User: The target is the plasmid stabilization system protein ParE from Micrococcales.

Target sequence: MTLRVGFHPDAVRELDDAIQWYDQGGQLRGARFRTDVNRVIDRLLEWPESAETIPDAPAGRVFRHAKVPHSHYRLVYYLTDEAVKIVAIAHERRMPLYWSGRD

Starting antibody Fv: VH: QVQLQQPGAELVKPGASVKLSCKASGYPFREKDMNWVKQRPGQGLEWIGNILPVIEHIHYNEKFKNKATLTVDTSSSTAYMQLSSLTSDDSAVYYCANIEFDTAYWGQGTLVTVSA VL: DIVMTQAAPSVPVTPGESVSISCRSSKSLLGPKGKIFLYWFLQRPGQSPQLLIYRISNRFSGVPDRFSGSGSGTAFTLRISRVEAEDVGVYYCLQDIEFPLTFGAGTKLELK

The two are predicted to dock like this:
Amino acid sequence: MTLRVGFHPDAVRELDDAIQWYDQGGQLRGARFRTDVNRVIDRLLEWPESAETIPDAPAGRVFRHAKVPHSHYRLVYYLTDEAVKIVAIAHERRMPLYWSGRD
Amino acid sequence: QVQLQQPGAELVKPGASVKLSCKASGYPFREKDMNWVKQRPGQGLEWIGNILPVIEHIHYNEKFKNKATLTVDTSSSTAYMQLSSLTSDDSAVYYCANIEFDTAYWGQGTLVTVSA
Amino acid sequence: DIVMTQAAPSVPVTPGESVSISCRSSKSLLGPKGKIFLYWFLQRPGQSPQLLIYRISNRFSGVPDRFSGSGSGTAFTLRISRVEAEDVGVYYCLQDIEFPLTFGAGTKLELK
């Protein structure tokens, strides 16, 4: 079965913000971040349950996170029947579980 | 109201390329897959591939990976498909379509005619 | 690739009759959490396809309740009760469980 990729609107905004921040250090840095995000997503589509689970998340779902290489960000996601649902592009210094109300 | 606007027709010569457009409105373009589908005259539907605009993540049908190139311009909410090295077999209607878990919306299609 | 087979290329019908259109898949469309990834589209003459049924039995918004879908992992049926003139067109099944997405060859509904 082939999973799709879904983004929560807040995760889209966080992705844009991260790319823009890296672009301040040069156009290649934002593009490389997007490429690394894509690579992580490809790995998750092949191995959806490979990333570390996040304990103590409410709502009865299993949330996982995967590091984006060469960055201070992690993809936070859960799985549905049809998709890898990306709920956050979370900077490592943000409050734990700040995304936990996202569906 | 979801709308996918496509030009009605393109007339092209064999060996050339054409870039087809699909302008989307009425839904969050960046967050949803855009699919492309081929239909030859009087024939069925063939899926070419899709693209997720927010990260430009693409899947191609193996049959079309050397024929079609999918791109997007998120600033104008427009998806593109370039068809290369055109032959008469490429003469068809090409649809863009948003096909999701519980919804689907189609453009009106672009008729591509490849003639000498 | 998953082959989708619609064995009947056309089905003649008298207005007011009920009809069934069949589709079979070469592989189960049952996902691991029990959903079946089978979709039905109608393409009326001169128009683009439109969604009728998603995930085997769910009617899309605005689709009349005379359309219903049923089936199991590899065999699927679209039922149209009390066919109307506006139902004329080609009906396609689509599987969306794996890439490439694949359609059946279509079944043309024709008025007698």

Reply: Every structure and binding outcome here comes from prediction, and none is measured.

User: Numbering each chain sequentially, the first mutant is heavy-chain Arg30→Asn/Leu52→Val/His57→Tyr with light-chain Glu98→Lys. Arg30 forms a salt bridge with target Asp16, Leu52 rests against target Val5 and Phe7, His57 hydrogen-bonds to target Asp42, and Glu98 grazes target Thr2. How does predicted affinity change?

Reply: It falls sharply, and no reliable complex emerges. Losing Arg30's charge and shortening Leu52 may both hurt, but their effects cannot be separated.

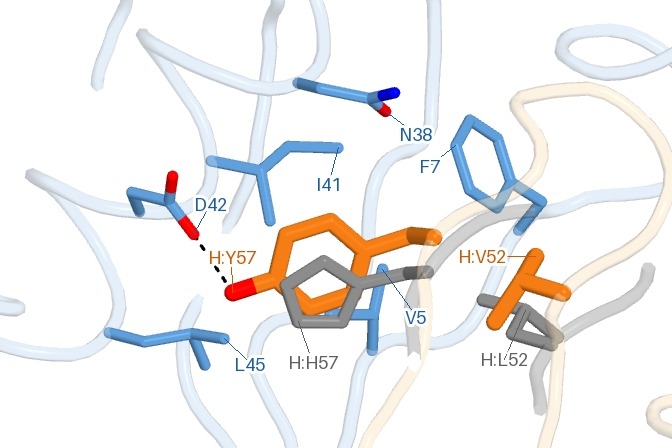
Heavy-chain His57→Tyr/Leu52→Val near target Val5, Phe7 and Asp42, with old side chains gray, new ones orange and target residues blue. Each close-up shows one of several predicted models, with close polar atoms joined by dashes; the text counts only contacts that most of the models share.

User: Light-chain Ile97 lies against target Met1 and forms a backbone-to-backbone hydrogen bond with target Thr2. Does Ile97→Tyr attach better?

Reply: Yes, it is predicted to, and it becomes the running best. The contacts are unchanged, so they don't explain the gain, though a broad ring may cover methionine's flexible side chain better.

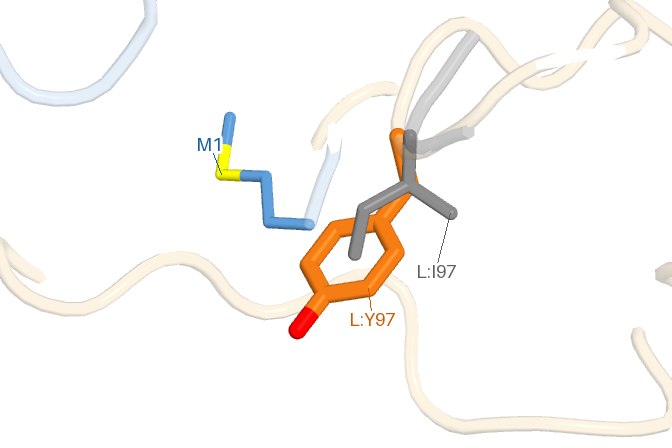
Light-chain Ile97→Tyr beside target Met1.

User: Light-chain Gly31 only brushes target Met1 and Asp81. Would Gly31→Thr mature affinity?

Reply: Yes, in the prediction, and it is carried forward. Threonine sits against target Asp81 and hydrogen-bonds to it, probably giving the carboxylate a hydroxyl partner that glycine cannot offer.

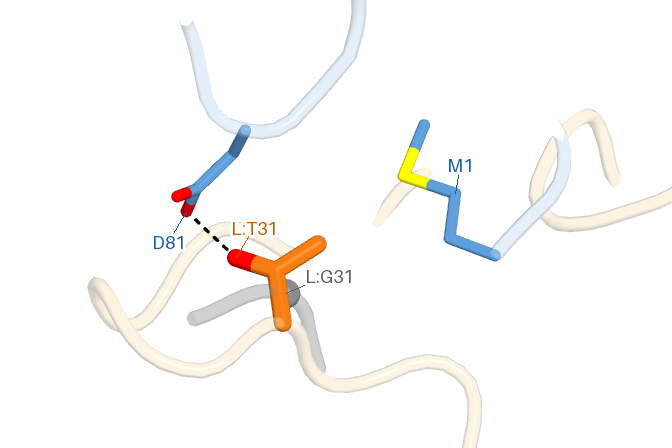
Light-chain Gly31→Thr with target Met1 and Asp81.

User: Next is heavy-chain Asp33→Trp with light-chain Lys33→Arg/Tyr97→Gly/Phe99→Asn. Asp33 now just grazes target Arg4, Lys33's backbone bonds to target Asp81, Tyr97 holds target Met1 and Thr2, and Phe99 touches and backbone-bonds to Thr2. Any binding penalty?

Reply: Yes, a large predicted penalty, with no dependable binding arrangement. Stripping both aromatic rings from beside the target's N-terminus is a plausible cause, as is the bulky tryptophan.

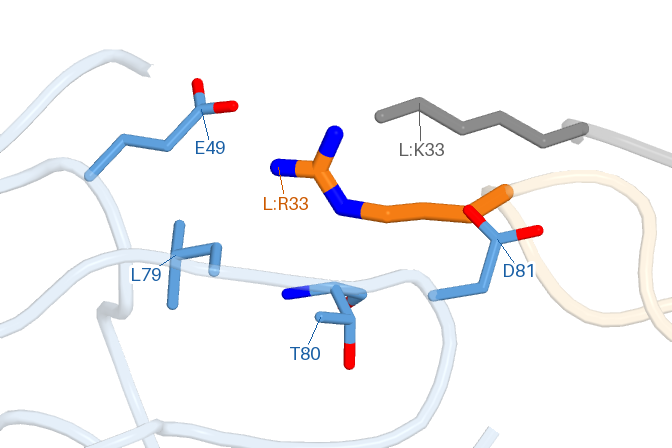
Light-chain Lys33→Arg, laid onto the earlier design's pose, near target Glu49, Leu79, Thr80 and Asp81.

User: Consider heavy-chain Glu31→Met with light-chain Gly34→Tyr/Tyr97→Val/Glu98→Asn. Glu31 leans on target Pro9 and Val12, Gly34 skims target Asp81, Tyr97 covers target Met1, and Glu98 skims target Thr2. How does this mutant compare with the running best?

Reply: It is predicted to bind far more weakly, and its placement is uncertain. Valine may cover Met1 less well, or the loop may need glycine's flexibility at 34.

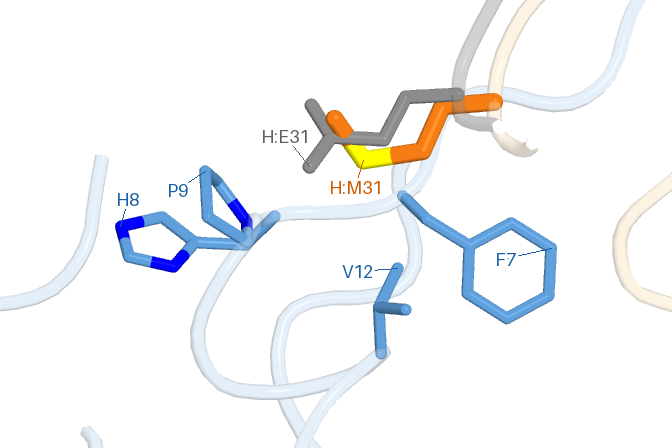
Heavy-chain Glu31→Met near target Phe7, His8, Pro9 and Val12.

User: What's the likely effect of heavy-chain Phe101→Pro with light-chain Thr31→Ser/Glu98→Arg/Leu101→Phe? Phe101 contacts target Glu82 and Thr31 bonds to target Asp81, while Glu98 and Leu101 lightly touch target Thr2 and Arg4, respectively.

Reply: A large predicted loss. Proline still meets Glu82, but the position 31 bond to Asp81 disappears, as do the backbone bonds from light-chain Tyr97 and Phe99 to Thr2. That suggests a looser grip on the target's N-terminus.

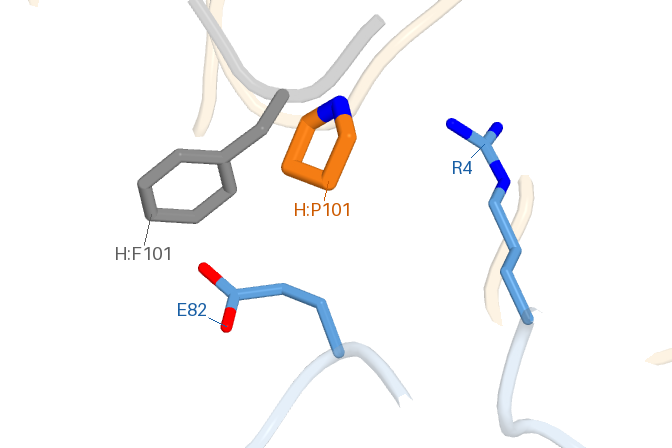
Heavy-chain Phe101→Pro with target Arg4 and Glu82.

User: Light-chain Glu98 makes only glancing contact with target Thr2. Describe the change in predicted affinity from Glu98→Asp alone.

Reply: Predicted affinity falls. Aspartate nestles against target Met1 and hydrogen-bonds to Thr2's side chain and backbone, while light-chain Phe99 loses its backbone bond to Thr2. The exchange may be unfavorable in this setting, but the contacts alone don't explain the drop.

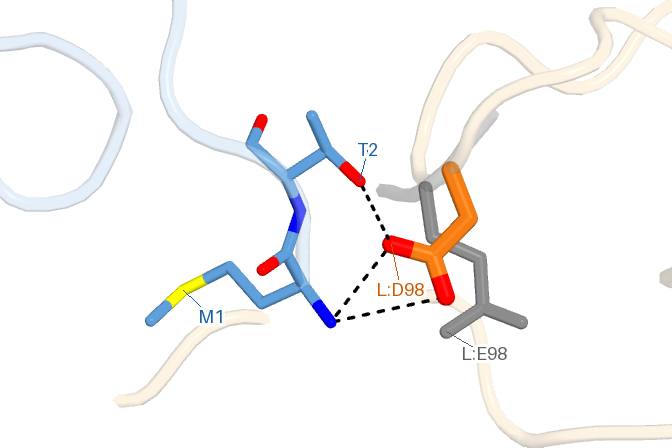
Light-chain Glu98→Asp with target Met1 and Thr2.

User: Take heavy-chain Arg30→His/His57→Thr with light-chain Pro32→Asn/Phe99→Thr. Arg30 pairs with target Asp16, His57 bonds to target Asp42, Pro32 brushes target Asp81, and Phe99 holds target Thr2. Does it attach better?

Reply: No, it is predicted to attach much less well, without a trustworthy complex. Histidine is shorter than arginine and mostly neutral, and threonine may not reach Asp42, so the binder could lose its hold on both acids.

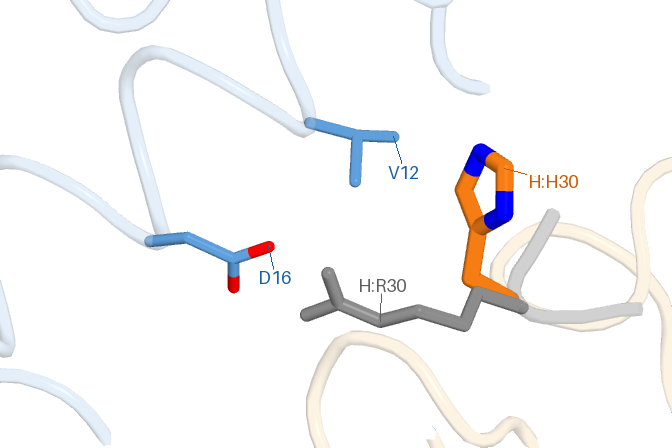
Heavy-chain Arg30→His near target Val12 and Asp16.

User: Would heavy-chain Phe101→Tyr with light-chain Phe37→Leu/Asp96→Thr/Phe99→Leu mature affinity? Phe101 meets target Glu82, Phe37 meets target Met1 and Glu82, Asp96 forms a salt bridge with target Arg4, and Phe99 holds target Thr2.

Reply: Yes, predicted affinity matures, giving a new running best. Tyr101 and Leu99 keep their predecessors' contacts, Leu37 only grazes Met1, and Thr96 lets go of Arg4. Heavy-chain Glu100 takes over that salt bridge, and light-chain Thr31 and Glu98 settle against Met1. This rearrangement may outweigh the losses, which include light-chain Lys35's bridge to Glu82.

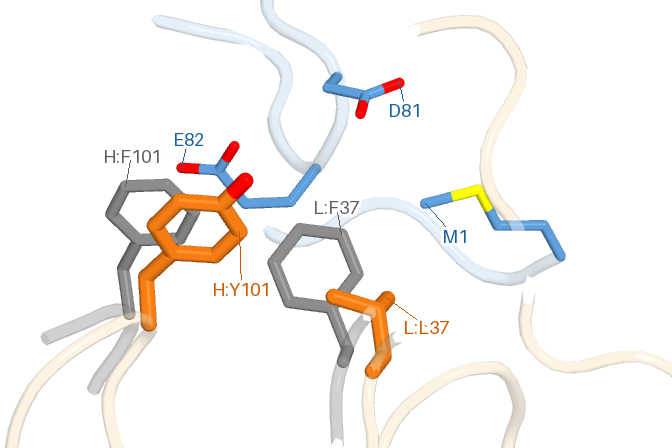
Heavy-chain Phe101→Tyr and light-chain Phe37→Leu near target Met1, Asp81 and Glu82.

User: Any penalty from heavy-chain Arg30→Trp/Ile55→Leu with light-chain Lys35→Gln/Leu99→Phe? Arg30 pairs with target Asp16, Ile55 contacts target Phe7 and Asn38, Lys35 skims target Asp81, and Leu99 holds target Thr2.

Reply: Yes, a steep one is predicted. Trp30 lies against target Val12, Leu55 also reaches target Val37 and Ile41, Gln35 meets Asp81, and Phe99 keeps Thr2. However, the Asp16 salt bridge is gone, along with heavy-chain Glu100's bridge to target Arg4. The extra nonpolar contact apparently fails to compensate.

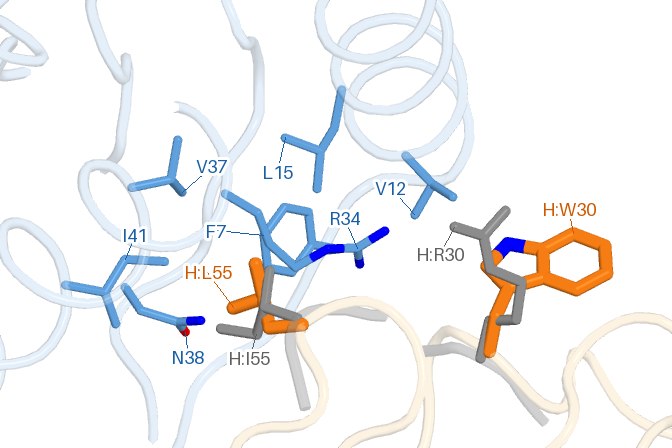
Heavy-chain Ile55→Leu/Arg30→Trp among target Phe7, Val12, Val37, Asn38 and Ile41.

User: Compare heavy-chain Glu31→Leu plus light-chain Thr31→Asn/Tyr97→Ala/Glu98→Gln with the running best. Glu31 touches target Pro9 and Val12, Thr31 bonds to target Asp81, and Thr31, Tyr97 and Glu98 surround target Met1.

Reply: It binds far more weakly in the model. Leu31 keeps Val12 and Asn31 bonds to Asp81's backbone, but Ala97 and Gln98 scarcely reach Met1 and Thr2, and light-chain Leu99 releases Thr2. Unraveling around the target's N-terminus is the likely cause.

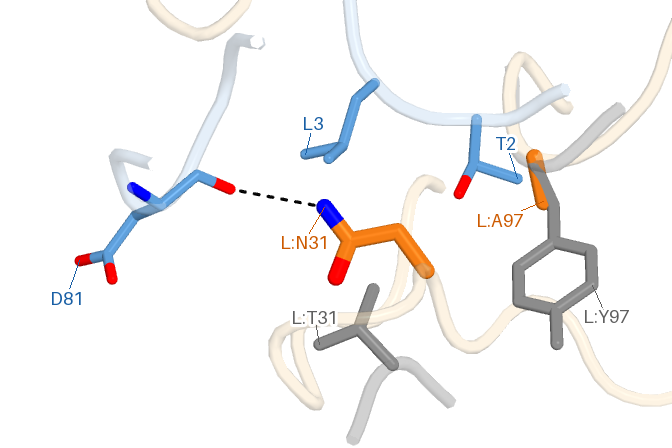
Light-chain Thr31→Asn/Tyr97→Ala, with the old binder laid onto the new pose, near target Thr2, Leu3 and Asp81.

User: What's the likely effect of heavy-chain Glu31→Leu/Ile55→Val/Glu56→Gly with light-chain Leu101→Tyr? Glu31 touches target Pro9 and Val12, Ile55 contacts target Phe7 and Asn38, Glu56 brushes target Arg34, and Leu101 has no lasting contact.

Reply: A predicted gain, and all the substitutions carry forward. Val55 preserves isoleucine's contacts, including a backbone bond to Asn38. Leu31, Gly56 and Tyr101 touch the target only lightly, and heavy-chain Glu100 loses its bridge to target Arg4. The contacts don't explain the gain, though removing glutamates near a nonpolar patch may ease its burial.

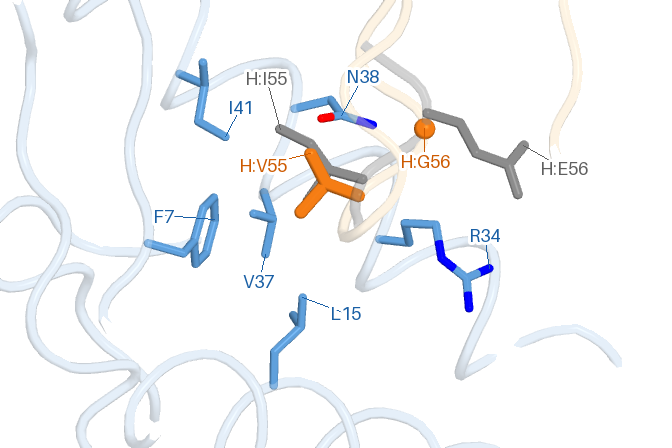
Heavy-chain Ile55→Val/Glu56→Gly near target Phe7, Arg34, Asn38 and Ile41.

User: Next is heavy-chain Ile99→Met with light-chain Leu37→Pro/Tyr97→Ile/Leu99→Ile. Ile99's backbone bonds to target Arg4, Leu37 grazes target Met1, Tyr97 covers Met1, and Leu99 holds target Thr2. How does predicted affinity change?

Reply: It falls. Pro37 loses touch with the target, the other substituted positions keep their contacts, and light-chain Thr96 gains a bond to Arg4. Reversing the earlier favorable tyrosine substitution probably contributes, and proline may distort its loop.

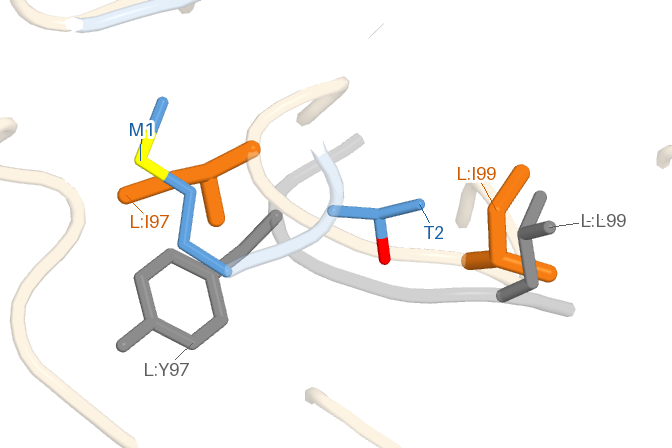
Light-chain Tyr97→Ile/Leu99→Ile with target Met1 and Thr2.

User: Does heavy-chain Asp102→Glu with light-chain Thr31→Ser/Ile56→Gly/Glu98→Asp attach better? Asp102 and Ile56 have no lasting contacts, Thr31 and Glu98 lie against target Met1, and Thr31 also bonds to target Asp81.

Reply: Yes, it is predicted to, and it becomes the running best. Ser31 keeps Met1 and the Asp81 bond, while light-chain Lys35 gains a salt bridge to Asp81. Asp98 bonds to target Thr2 as light-chain Leu99's backbone lets go, and Glu102 and Gly56 stay clear. Asp98 hurt on its own earlier, so either its surroundings now suit it or the other substitutions outweigh it.

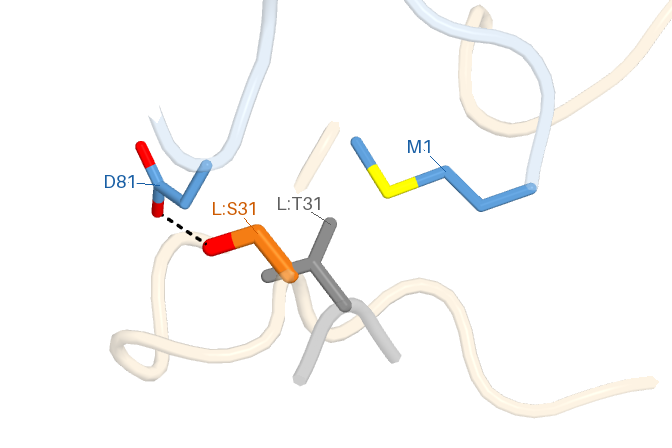
Light-chain Thr31→Ser with target Met1 and Asp81.

User: Light-chain Leu99 rests against target Thr2. Would Leu99→Ser mature affinity?

Reply: No, predicted affinity stays about flat, so leucine remains. Ser99 touches Thr2 and restores the backbone bond, while light-chain Asp98 trades its packing with target Met1 and its bond to Thr2's side chain for a bond to Met1's backbone. These changes seem to cancel, suggesting that bulk is dispensable here.

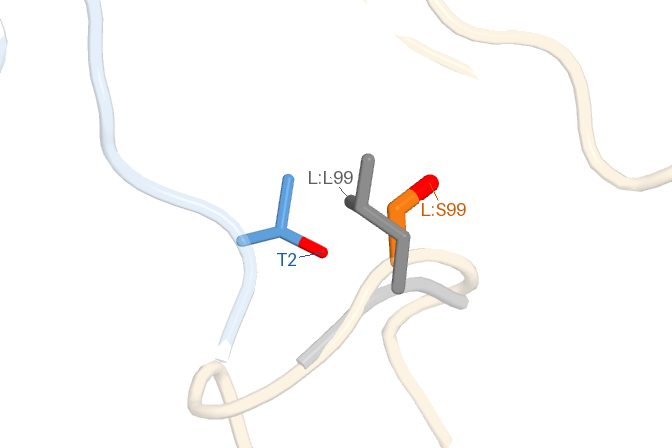
Light-chain Leu99→Ser beside target Thr2.

User: Any penalty from heavy-chain Leu31→Phe with light-chain Leu37→Ile/Arg55→Thr/Asp98→Asn? Leu31 meets target Val12, Leu37 meets target Met1 and Glu82, Arg55 forms a salt bridge with Glu82, and Asp98 holds Met1 and target Thr2.

Reply: Yes, a large predicted penalty. Phe31 adds target Pro9 and Asn98 keeps the Thr2 bonds, but Ile37 and Thr55 both lose Glu82. Light-chain Ser31, Lys33 and Lys35 also lose their bonds to target Asp81. Weakened contact with this acidic loop probably accounts for much of the loss.

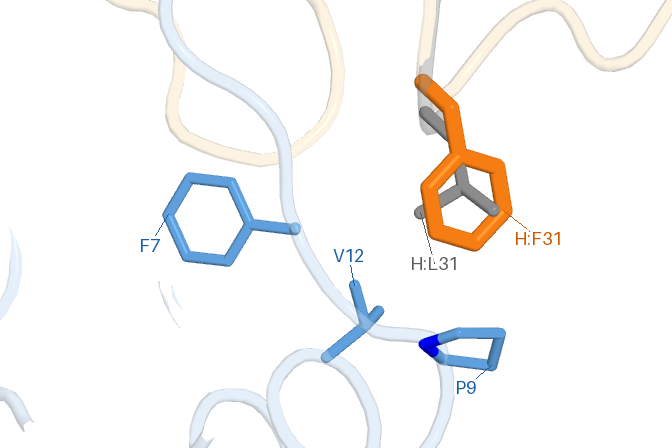
Heavy-chain Leu31→Phe near target Phe7, Pro9 and Val12.

User: Which design is best overall?

Reply: The mutant that adds heavy-chain Asp102→Glu and light-chain Thr31→Ser/Ile56→Gly/Glu98→Asp to the earlier gains. It is predicted to bind far better than the start, with a confidently modelled interface.

Its sequence is: VH: QVQLQQPGAELVKPGASVKLSCKASGYPFRLKDMNWVKQRPGQGLEWIGNILPVVGHIHYNEKFKNKATLTVDTSSSTAYMQLSSLTSDDSAVYYCANIEYETAYWGQGTLVTVSA VL: DIVMTQAAPSVPVTPGESVSISCRSSKSLLSPKGKILLYWFLQRPGQSPQLLIYRGSNRFSGVPDRFSGSGSGTAFTLRISRVEAEDVGVYYCLQTYDLPYTFGAGTKLELK

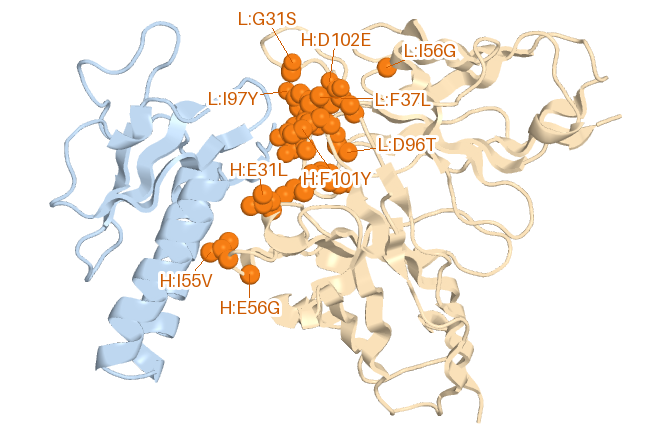
The whole final complex, with the target pale blue, the binder pale orange and side chains that differ from the start as orange spheres.

User: What does this target want from a binder?

Reply: The predictions favor a close wrap around target Met1 and Thr2, with tyrosine at light-chain 97 and its backbone bond intact. For target Asp81 and Glu82, they favor a small hydroxyl side chain at light-chain 31 and positive charges at light-chain 35 and 55. Tyr97 and the original hydroxyl substitution, Thr31, are the only gains shown in isolation.

On the heavy chain, the best design sets aliphatic Leu31, Leu52, Val54 and Val55 against the nonpolar patch of target Val5, Phe7 and Val12, flanked by Arg30 pairing with target Asp16 and His57 bonding to target Asp42. Target Arg4 appears content with hydrogen bonds and packing in place of a salt bridge.

The predictions argue against shrinking light-chain Tyr97, replacing heavy-chain Arg30 or His57, or removing the positive charges facing the acidic loop, although those warnings come mostly from combined substitutions. They also argue against adding contacts at the expense of these anchors.